The target is an MPN domain-containing protein from Pseudanabaenaceae, and the sequence here may be just one domain of it.

Target sequence: MAIYLSAEHRLSMQTHAEAAYPEECCGLLLGQIQYSDPPIKIVSEVRAMRNIWDKESALNFQLPSGSDPSFQEGHDVSKIDRYSIDPEEMLGVQQKARECSLEIIGIYHSHPDARAVPSAFDEAIAWPLYSYAIVSVFQGQTDDLQSWLLDDKGSFQSEPIHLLETKQIL

The site spans a helix carrying the target's Glu88, Leu91, Gln94, Gln95 and Arg98, a loop running through Trp127 to Tyr130, and another loop around Pro64. A 64-residue minibinder lays two helices across this surface.

Starting binder: MSFEELLKLLREFFSFIRSTPLSIAERRPLEVVFIKIMGAWSKGEDPDESVKEFRELIEEYKSR

Computed backbone of the complex, before any changes:
């Protein structure tokens, strides 16, 4: 299991993350899954999305049952350490992606002043099957990019990122 | 399936998980099958079997 993306796709995520600093940015990875052994994901487009997290969302936040109750302790939780994408906006992107024979294959977000490692909150809200790319940004400068997948137990596992040389995939 | 039907299905999914406290393990099959529905729809494939599976999972959870 690996994800393939170009240097331009990486730069797009990095640029978005730096522009949003010190807030988390988020967006979608559009592409295709090739069912080789092992299966691979090929990113064709990076799509920036609005981070709609706010203080009222924190008050109405719903976690799966059995989630760590410490997620509810922060009274000033903000976009500095949270993100949310409107599910209906996501579906609208899926509709437009269909015109190009693409699908949503992953989500990216940034970690301002933190490592490119998923938080317990990231794990609690994540969907299976999607790749989760994380861009770390320290003091307004991107530092690292890592990708993650949920395993069968709902825990994130590292996913290799390979940079495309376009002639090798076509 | 139309985009409007897919949108109704999305709304049904979120309405269900907001009203029914499911564990992470219980939510995963619904999320997997919904991703399959979106993928089939996006590729112009018939999602009917996955939609049926989604409905069956919802009914199964309601009967617990």

All structures and binding effects described here are computed rather than measured. Each variant edits the best binder so far, called the parent sequence.

## Variant 1: p.Ile35Phe

Ile35, on the binder's second helix, rests against the target's Trp127, Pro128, Leu129 and Tyr130. The predicted outcome of p.Ile35Phe for engagement of the target is a loss. The variant cannot be placed reliably, so its contacts are unknown, but a rigid ring may be too bulky here.

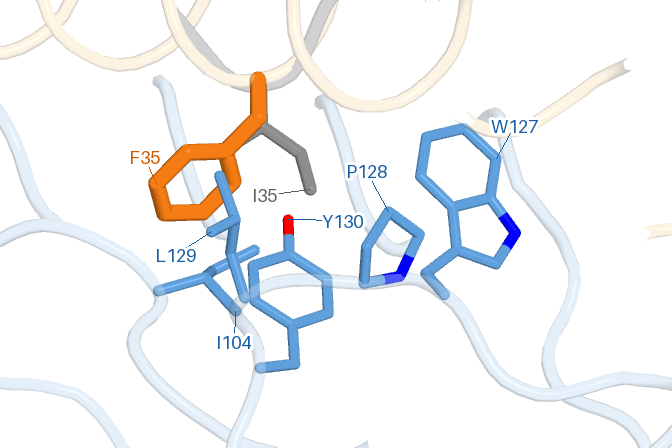
The p.Ile35Phe variant laid onto the parent's pose, with the old side chain gray, the new one orange and target residues, including Trp127 to Tyr130, blue. In every panel, a dashed line is a polar contact in that particular model; the text counts only contacts that most of the models share.

## Variant 2: p.Phe13Met

Phe13, on the binder's first helix, touches the target's Trp127. Following p.Phe13Met, the binder is predicted to bind about as strongly as before. Methionine reaches the same tryptophan, suggesting that this contact does not require a ring. The parent sequence keeps phenylalanine.

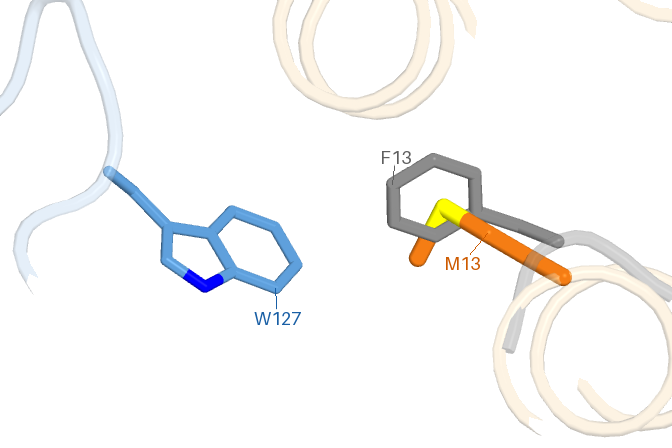
The p.Phe13Met edit beside the target's Trp127.

## Variant 3: p.Phe3Ala

Near the start of the first helix, Phe3 lies against the target's Leu91 and Gln95. For predicted binding, p.Phe3Ala is strongly unfavorable. No dependable pose emerges, plausibly because a methyl group cannot cover the surface that the ring buries.

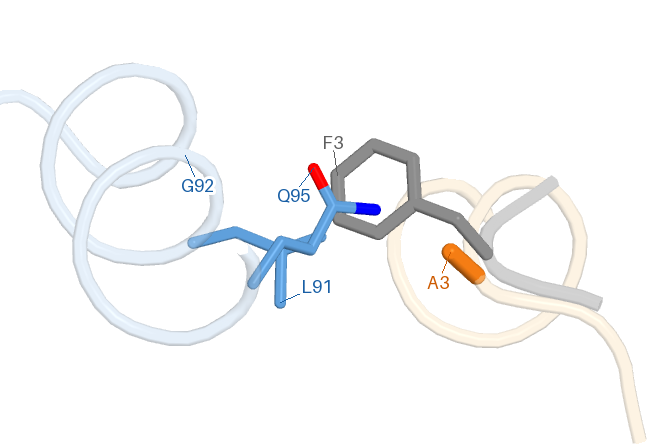
The p.Phe3Ala edit with the target's Leu91, Gly92 and Gln95.

## Variant 4: p.Glu31Lys

Glu31, on the second helix, meets the target's Trp127 and Pro128. The modelled outcome of p.Glu31Lys is an improvement, and this becomes the parent sequence.

Lysine keeps both contacts. The binder's Phe14, Ile24 and Arg27 gain contacts with the target's Phe61, Leu63 and Gln62, respectively, while its Arg28 loses a hydrogen bond to the target's Ala126. A positive charge probably suits the nearby backbone carbonyls better than a negative one.

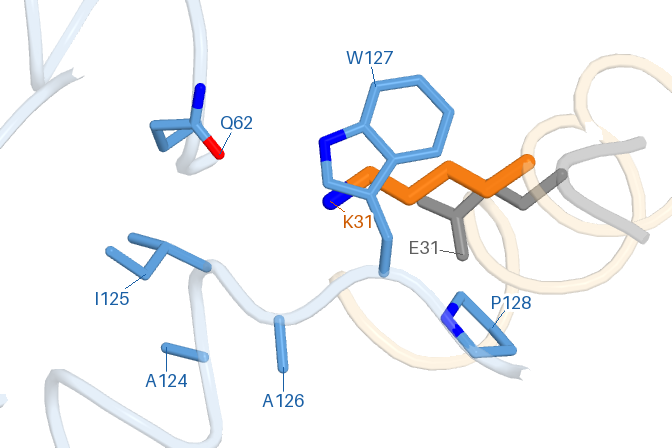
The p.Glu31Lys edit with the target's Gln62 and Ala124 to Pro128.

## Variant 5: p.Trp41Phe

Late in the second helix, Trp41 spans the target's Gln94, Gln95 and Arg98, and its backbone hydrogen-bonds to that arginine. Following p.Trp41Phe, the binder is expected to bind more weakly. Phenylalanine keeps the other interactions but misses Gln94, so the reach of the larger ring may matter.

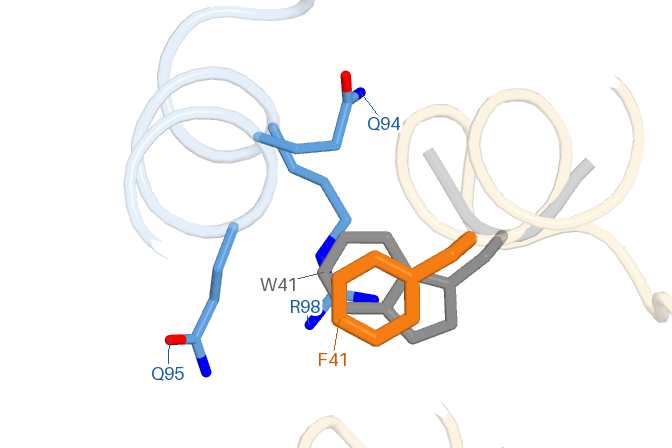
The p.Trp41Phe edit against the target's Gln94, Gln95 and Arg98.

## Variant 6: p.Leu10Ala

Leu10, in the first helix, nestles among the target's Pro87, Glu88 and Leu91. The computed effect of p.Leu10Ala on binding is unfavorable. Alanine only grazes Leu91, probably leaving a gap in the hydrophobic packing between the helices.

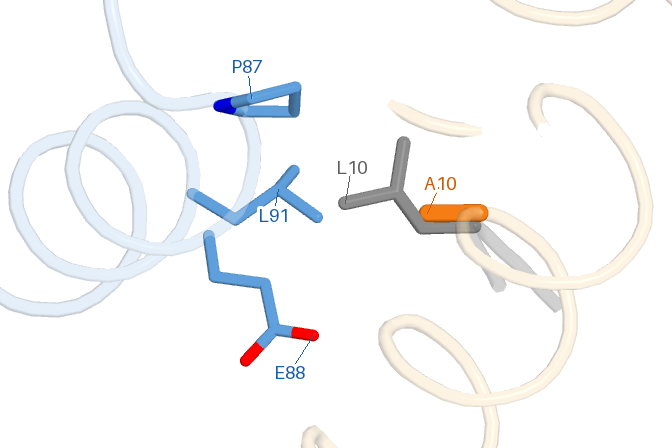
The p.Leu10Ala edit with the target's Pro87, Glu88 and Leu91.

## Variant 7: p.Phe13Tyr

This edit adds a hydroxyl to the binder's Phe13, which leans on the target's Trp127. The predicted outcome of p.Phe13Tyr is essentially no change, and the parent sequence stays. Tyrosine holds the same contact, and its hydroxyl apparently adds nothing useful.

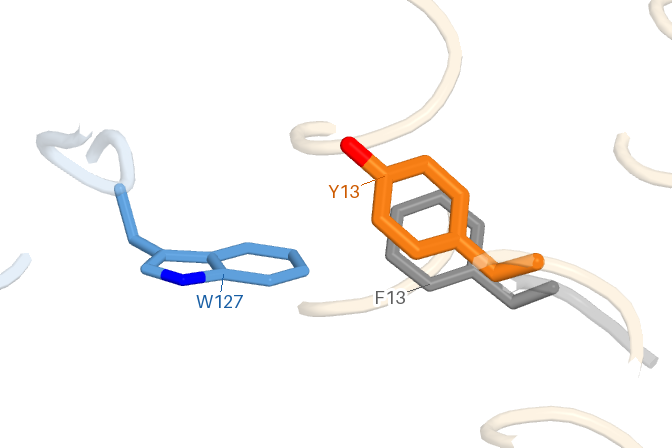
The p.Phe13Tyr edit next to the target's Trp127.

## Variant 8: p.Ile35Leu and p.Met38Leu

In the parent's second helix, Ile35 touches the target's Trp127, Leu129 and Tyr130, while Met38 touches the target's Leu91. Following p.Ile35Leu and p.Met38Leu, the binder is predicted to bind more strongly, and both edits carry forward.

Leu35 adds the target's Pro128 to its contacts, and Leu38 shifts to the target's Gln94. The binder's Leu22 also gains a backbone-to-backbone hydrogen bond with the target's Ser65. A better fit of shapes seems likely, though neither edit can take the credit alone.

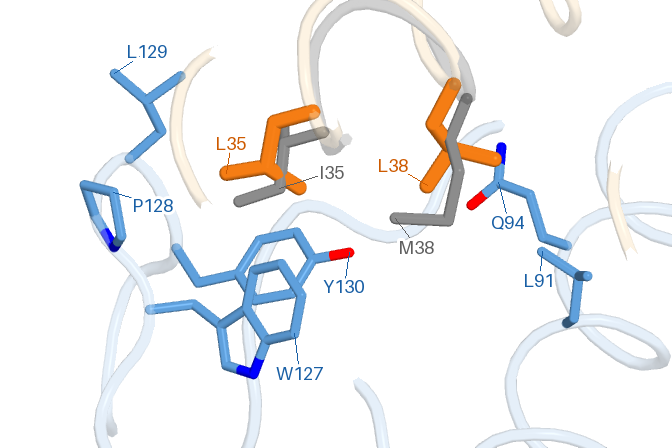
The p.Ile35Leu and p.Met38Leu edits with the target's Leu91, Gln94 and Trp127 to Tyr130.

## Variant 9: p.Leu22Glu and p.Leu35Phe

Leu22, in the loop between the binder's helices, bonds through its backbone to the target's Ser65, and Leu35 covers the target's Trp127 to Tyr130. Together, p.Leu22Glu and p.Leu35Phe are strongly unfavorable for predicted binding.

Glu22 finds no lasting contact, Phe35 loses Trp127, and the binder's Ile24 and Arg27 let go of the target's Pro64. Phenylalanine at 35 also fares poorly alone, making it a suspect, but the loop edit may contribute.

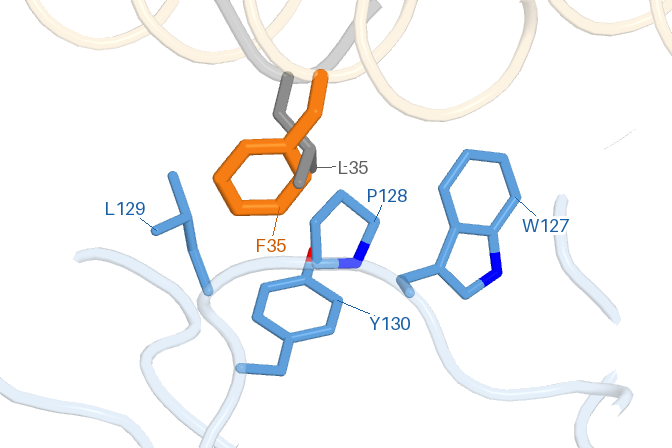
The p.Leu35Phe edit beside the target's Trp127, Pro128, Leu129 and Tyr130.

## Variant 10: p.Leu7Arg and p.Phe34Leu

Leu7, on the first helix, contacts the target's Glu88 and Leu91, while Phe34, on the second, contacts the target's Trp127. The modelled outcome of p.Leu7Arg with p.Phe34Leu is a loss.

Both positions keep their partners, and Arg7 adds a salt bridge to Glu88. However, the binder's Leu10 and Arg11 stop packing against that glutamate. The new bridge may come at its neighbors' expense, or the smaller Leu34 may cover the tryptophan less well.

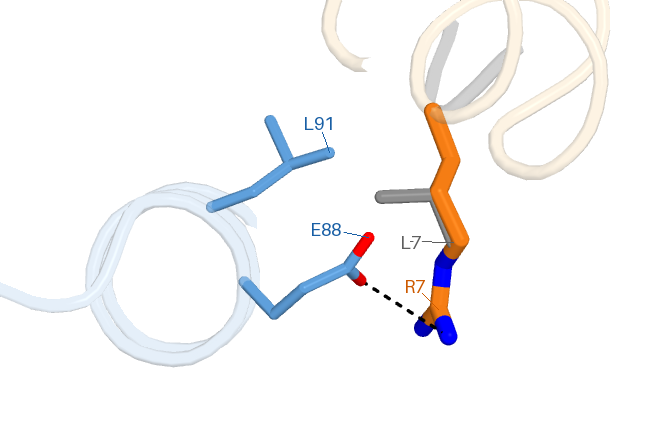
The p.Leu7Arg edit with the target's Glu88 and Leu91.

## Variant 11: p.Ile17Gln

Ile17, late in the first helix, only brushes the target's Gln62. Following p.Ile17Gln, expected binding is about as strong as before, and the edit is not kept. Glutamine makes no consistent contact, suggesting that this position contributes little directly.

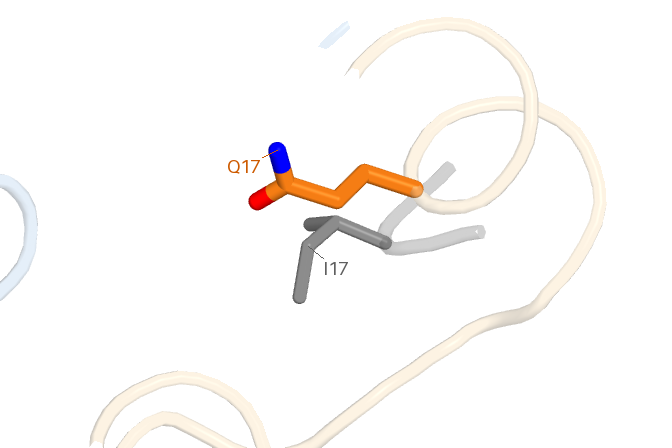
The p.Ile17Gln edit, with no target residue close enough to draw.

## Variant 12: p.Arg11Asn and p.Trp41Leu

The first helix's Arg11 forms a salt bridge with the target's Glu88, and the second helix's Trp41 lies across the target's Gln94, Gln95 and Arg98. The pairing of p.Arg11Asn and p.Trp41Leu is strongly unfavorable for computed binding.

The binder adopts a different pose, with Asn11 hydrogen-bonded to the target's Glu103 and Tyr130 and Leu41 without a stable partner. Removing two contact points at once probably undermines the original arrangement.

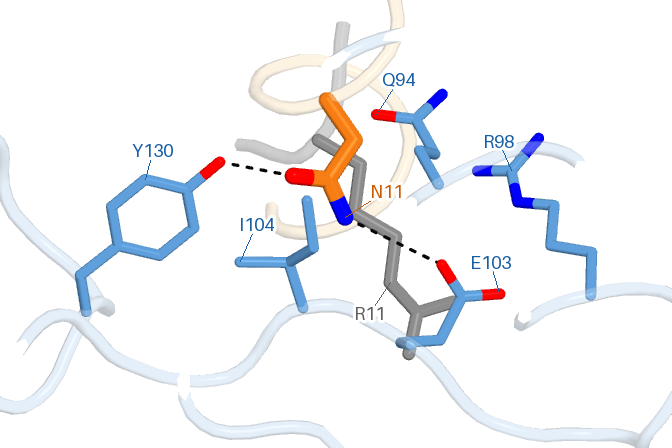
The p.Arg11Asn edit near the target's Gln94, Glu103 and Tyr130, with the old binder laid onto the new pose.

## Variant 13: p.Phe3Leu and p.Lys31Ile

The binder's Phe3 now touches the target's Leu91, Gly92 and Gln95. The binder's Lys31 lies along the target's Trp127 and Pro128 and hydrogen-bonds to the backbone of Ile125 and Ala126. The predicted outcome of p.Phe3Leu with p.Lys31Ile is a large loss.

There is no trustworthy pose to inspect. Leucine offers less surface than phenylalanine, and isoleucine's side chain cannot donate hydrogen bonds, so either edit or both could be responsible.

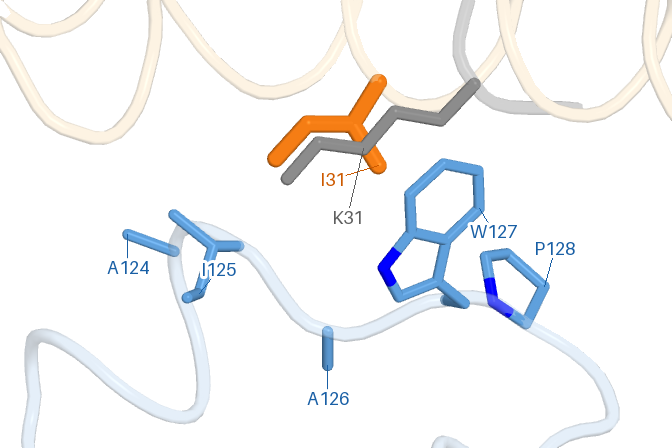
The p.Lys31Ile edit with the target's Ala124 to Pro128.

## Variant 14: p.Ser42Thr

At the end of the second helix, Ser42 hydrogen-bonds to the target's Gln94 and, through its own backbone, to the target's Arg98. Following p.Ser42Thr, the binder is predicted to bind more strongly, and this becomes the parent sequence.

Threonine retains the Gln94 bond and packs against Arg98 in place of the backbone bond. Its extra methyl group likely adds contact surface while the hydroxyl goes on doing its job.

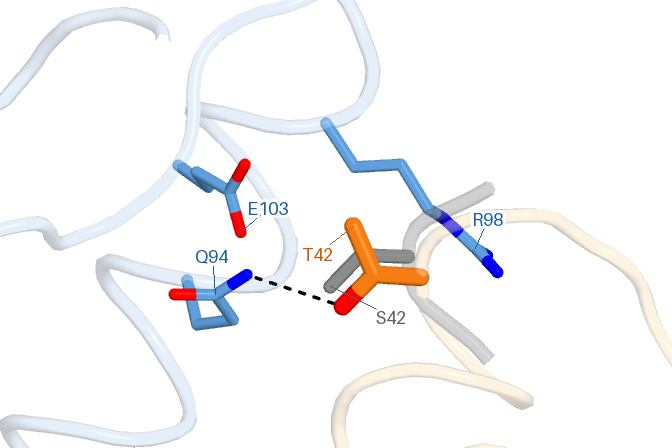
The p.Ser42Thr edit with the target's Gln94, Arg98 and Glu103.

## Variant 15: p.Arg27Gln

Arg27, early in the second helix, hydrogen-bonds to the target's Gln62 backbone and rests on Pro64. For modelled binding, p.Arg27Gln has no clear effect, so arginine stays. Glutamine keeps only the proline contact, which suggests that the hydrogen bond is dispensable.

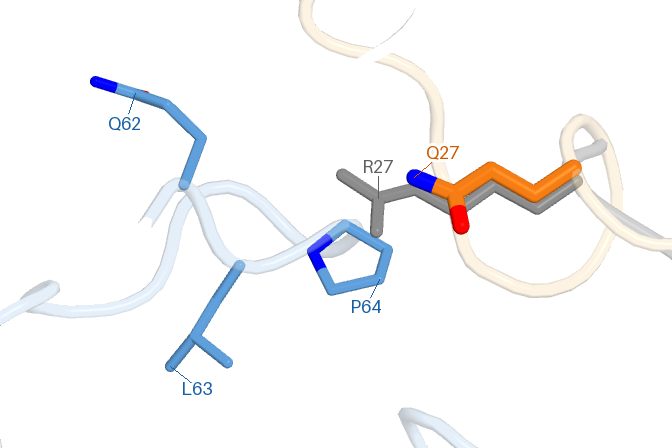
The p.Arg27Gln edit beside the target's Gln62, Leu63 and Pro64.

## Variant 16: p.Leu22Phe and p.Ser23Thr

Both of these binder loop residues meet the target's Ser65, Leu22 through a backbone hydrogen bond and Ser23 through packing. The computed outcome of p.Leu22Phe with p.Ser23Thr is a loss. Neither new residue stays in contact with the target, perhaps because the bulkier pair reshapes the loop.

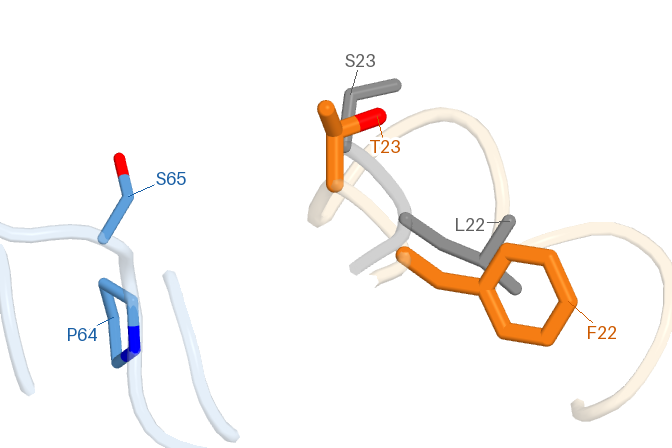
The p.Leu22Phe and p.Ser23Thr edits near the target's Pro64 and Ser65.

## Variant 17: p.Ile24Lys

Ile24 opens the second helix and touches the target's Pro64 and Ala124. Following p.Ile24Lys, the binder is expected to bind about as strongly as before, and the parent sequence is unchanged.

Lysine forms a salt bridge with the target's Glu123 and a hydrogen bond to its Gly154 backbone. Meanwhile, contacts with the target's Pro64 and Ser65 are lost, so the gains and losses may cancel.

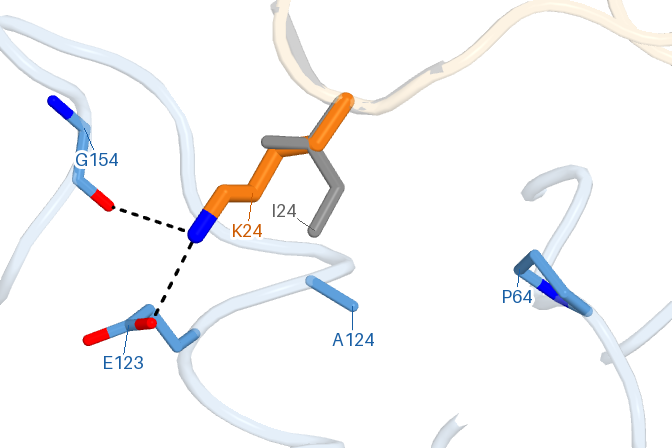
The p.Ile24Lys edit with the target's Pro64, Glu123, Ala124 and Gly154.

## Variant 18: p.Lys43Leu

Lys43, at the tip of the second helix, has no regular contact with the target. For predicted binding, p.Lys43Leu is strongly unfavorable, and the pose becomes uncertain. The contacts do not explain this result.

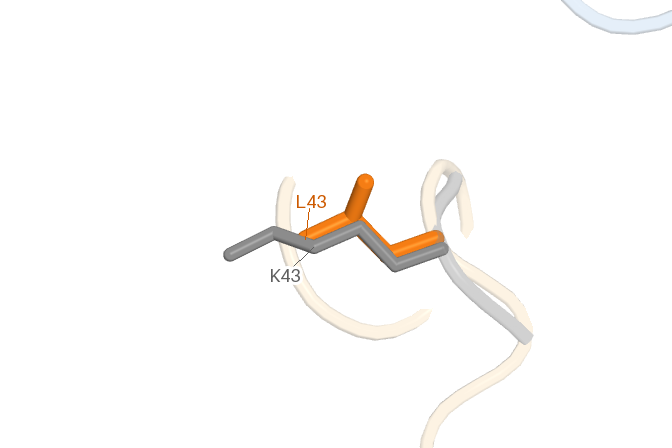
The p.Lys43Leu variant laid onto the parent's pose, with no target residue close enough to draw.

## Variant 19: p.Ile17Val

This edit shortens the binder's Ile17, which just reaches the target's Gln62. The modelled outcome of p.Ile17Val is essentially no change, and isoleucine stays. Valine makes the same glancing contact, consistent with a tolerant position at the edge of the interface.

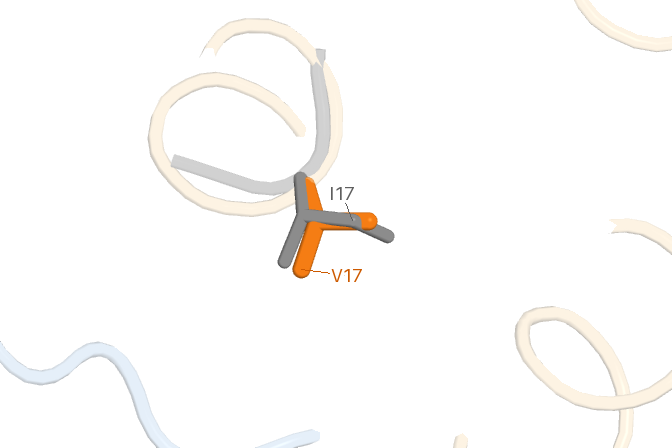
The p.Ile17Val edit, with no target residue within drawing range.

## What this target wants

The best design carries p.Glu31Lys, p.Ile35Leu, p.Met38Leu and p.Ser42Thr. It is predicted to engage the target far better than the starting binder, with a confidently modelled interface.

Final binder: MSFEELLKLLREFFSFIRSTPLSIAERRPLKVVFLKILGAWTKGEDPDESVKEFRELIEEYKSR

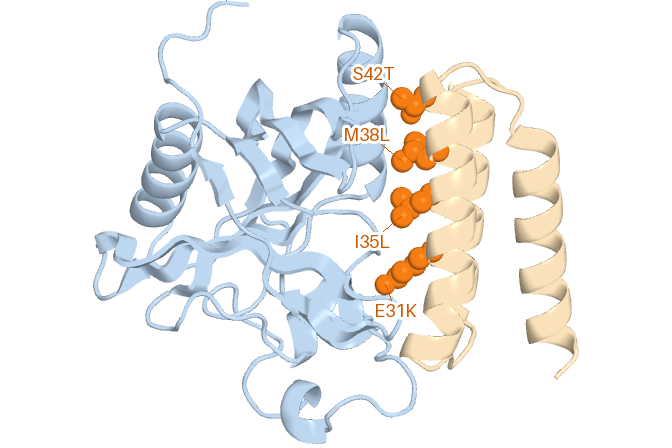
The final complex, with the target pale blue, the binder pale orange and side chains that differ from the start as orange spheres.

Along the target's helix, the predictions favor large hydrophobic side chains. The binder's Phe3 and Leu10 cover the target's Leu91 alongside binder residues Leu6 and Leu7, while the binder's Arg11 pairs with the target's Glu88. Near the target's Gln94, Gln95 and Arg98, they favor tryptophan at binder position 41 and threonine at 42.

At the target's Trp127 loop, the predictions favor lysine at binder position 31, where it can both pack and bond to backbone, and leucine at 35, tested together with leucine at 38. Binder position 13 accepts phenylalanine, tyrosine or methionine, and positions 17, 24 and 27 tolerate the replacements tried.

The predictions argue against alanine at binder positions 3 or 10, phenylalanine at 35, a smaller side chain at 41 and, for unclear reasons, leucine at 43. They also favor leaving the binder's Leu22 and Ser23 in place, although that evidence comes only from paired edits. A new salt bridge brings no predicted gain in the variants where it arrives with a loss of existing packing.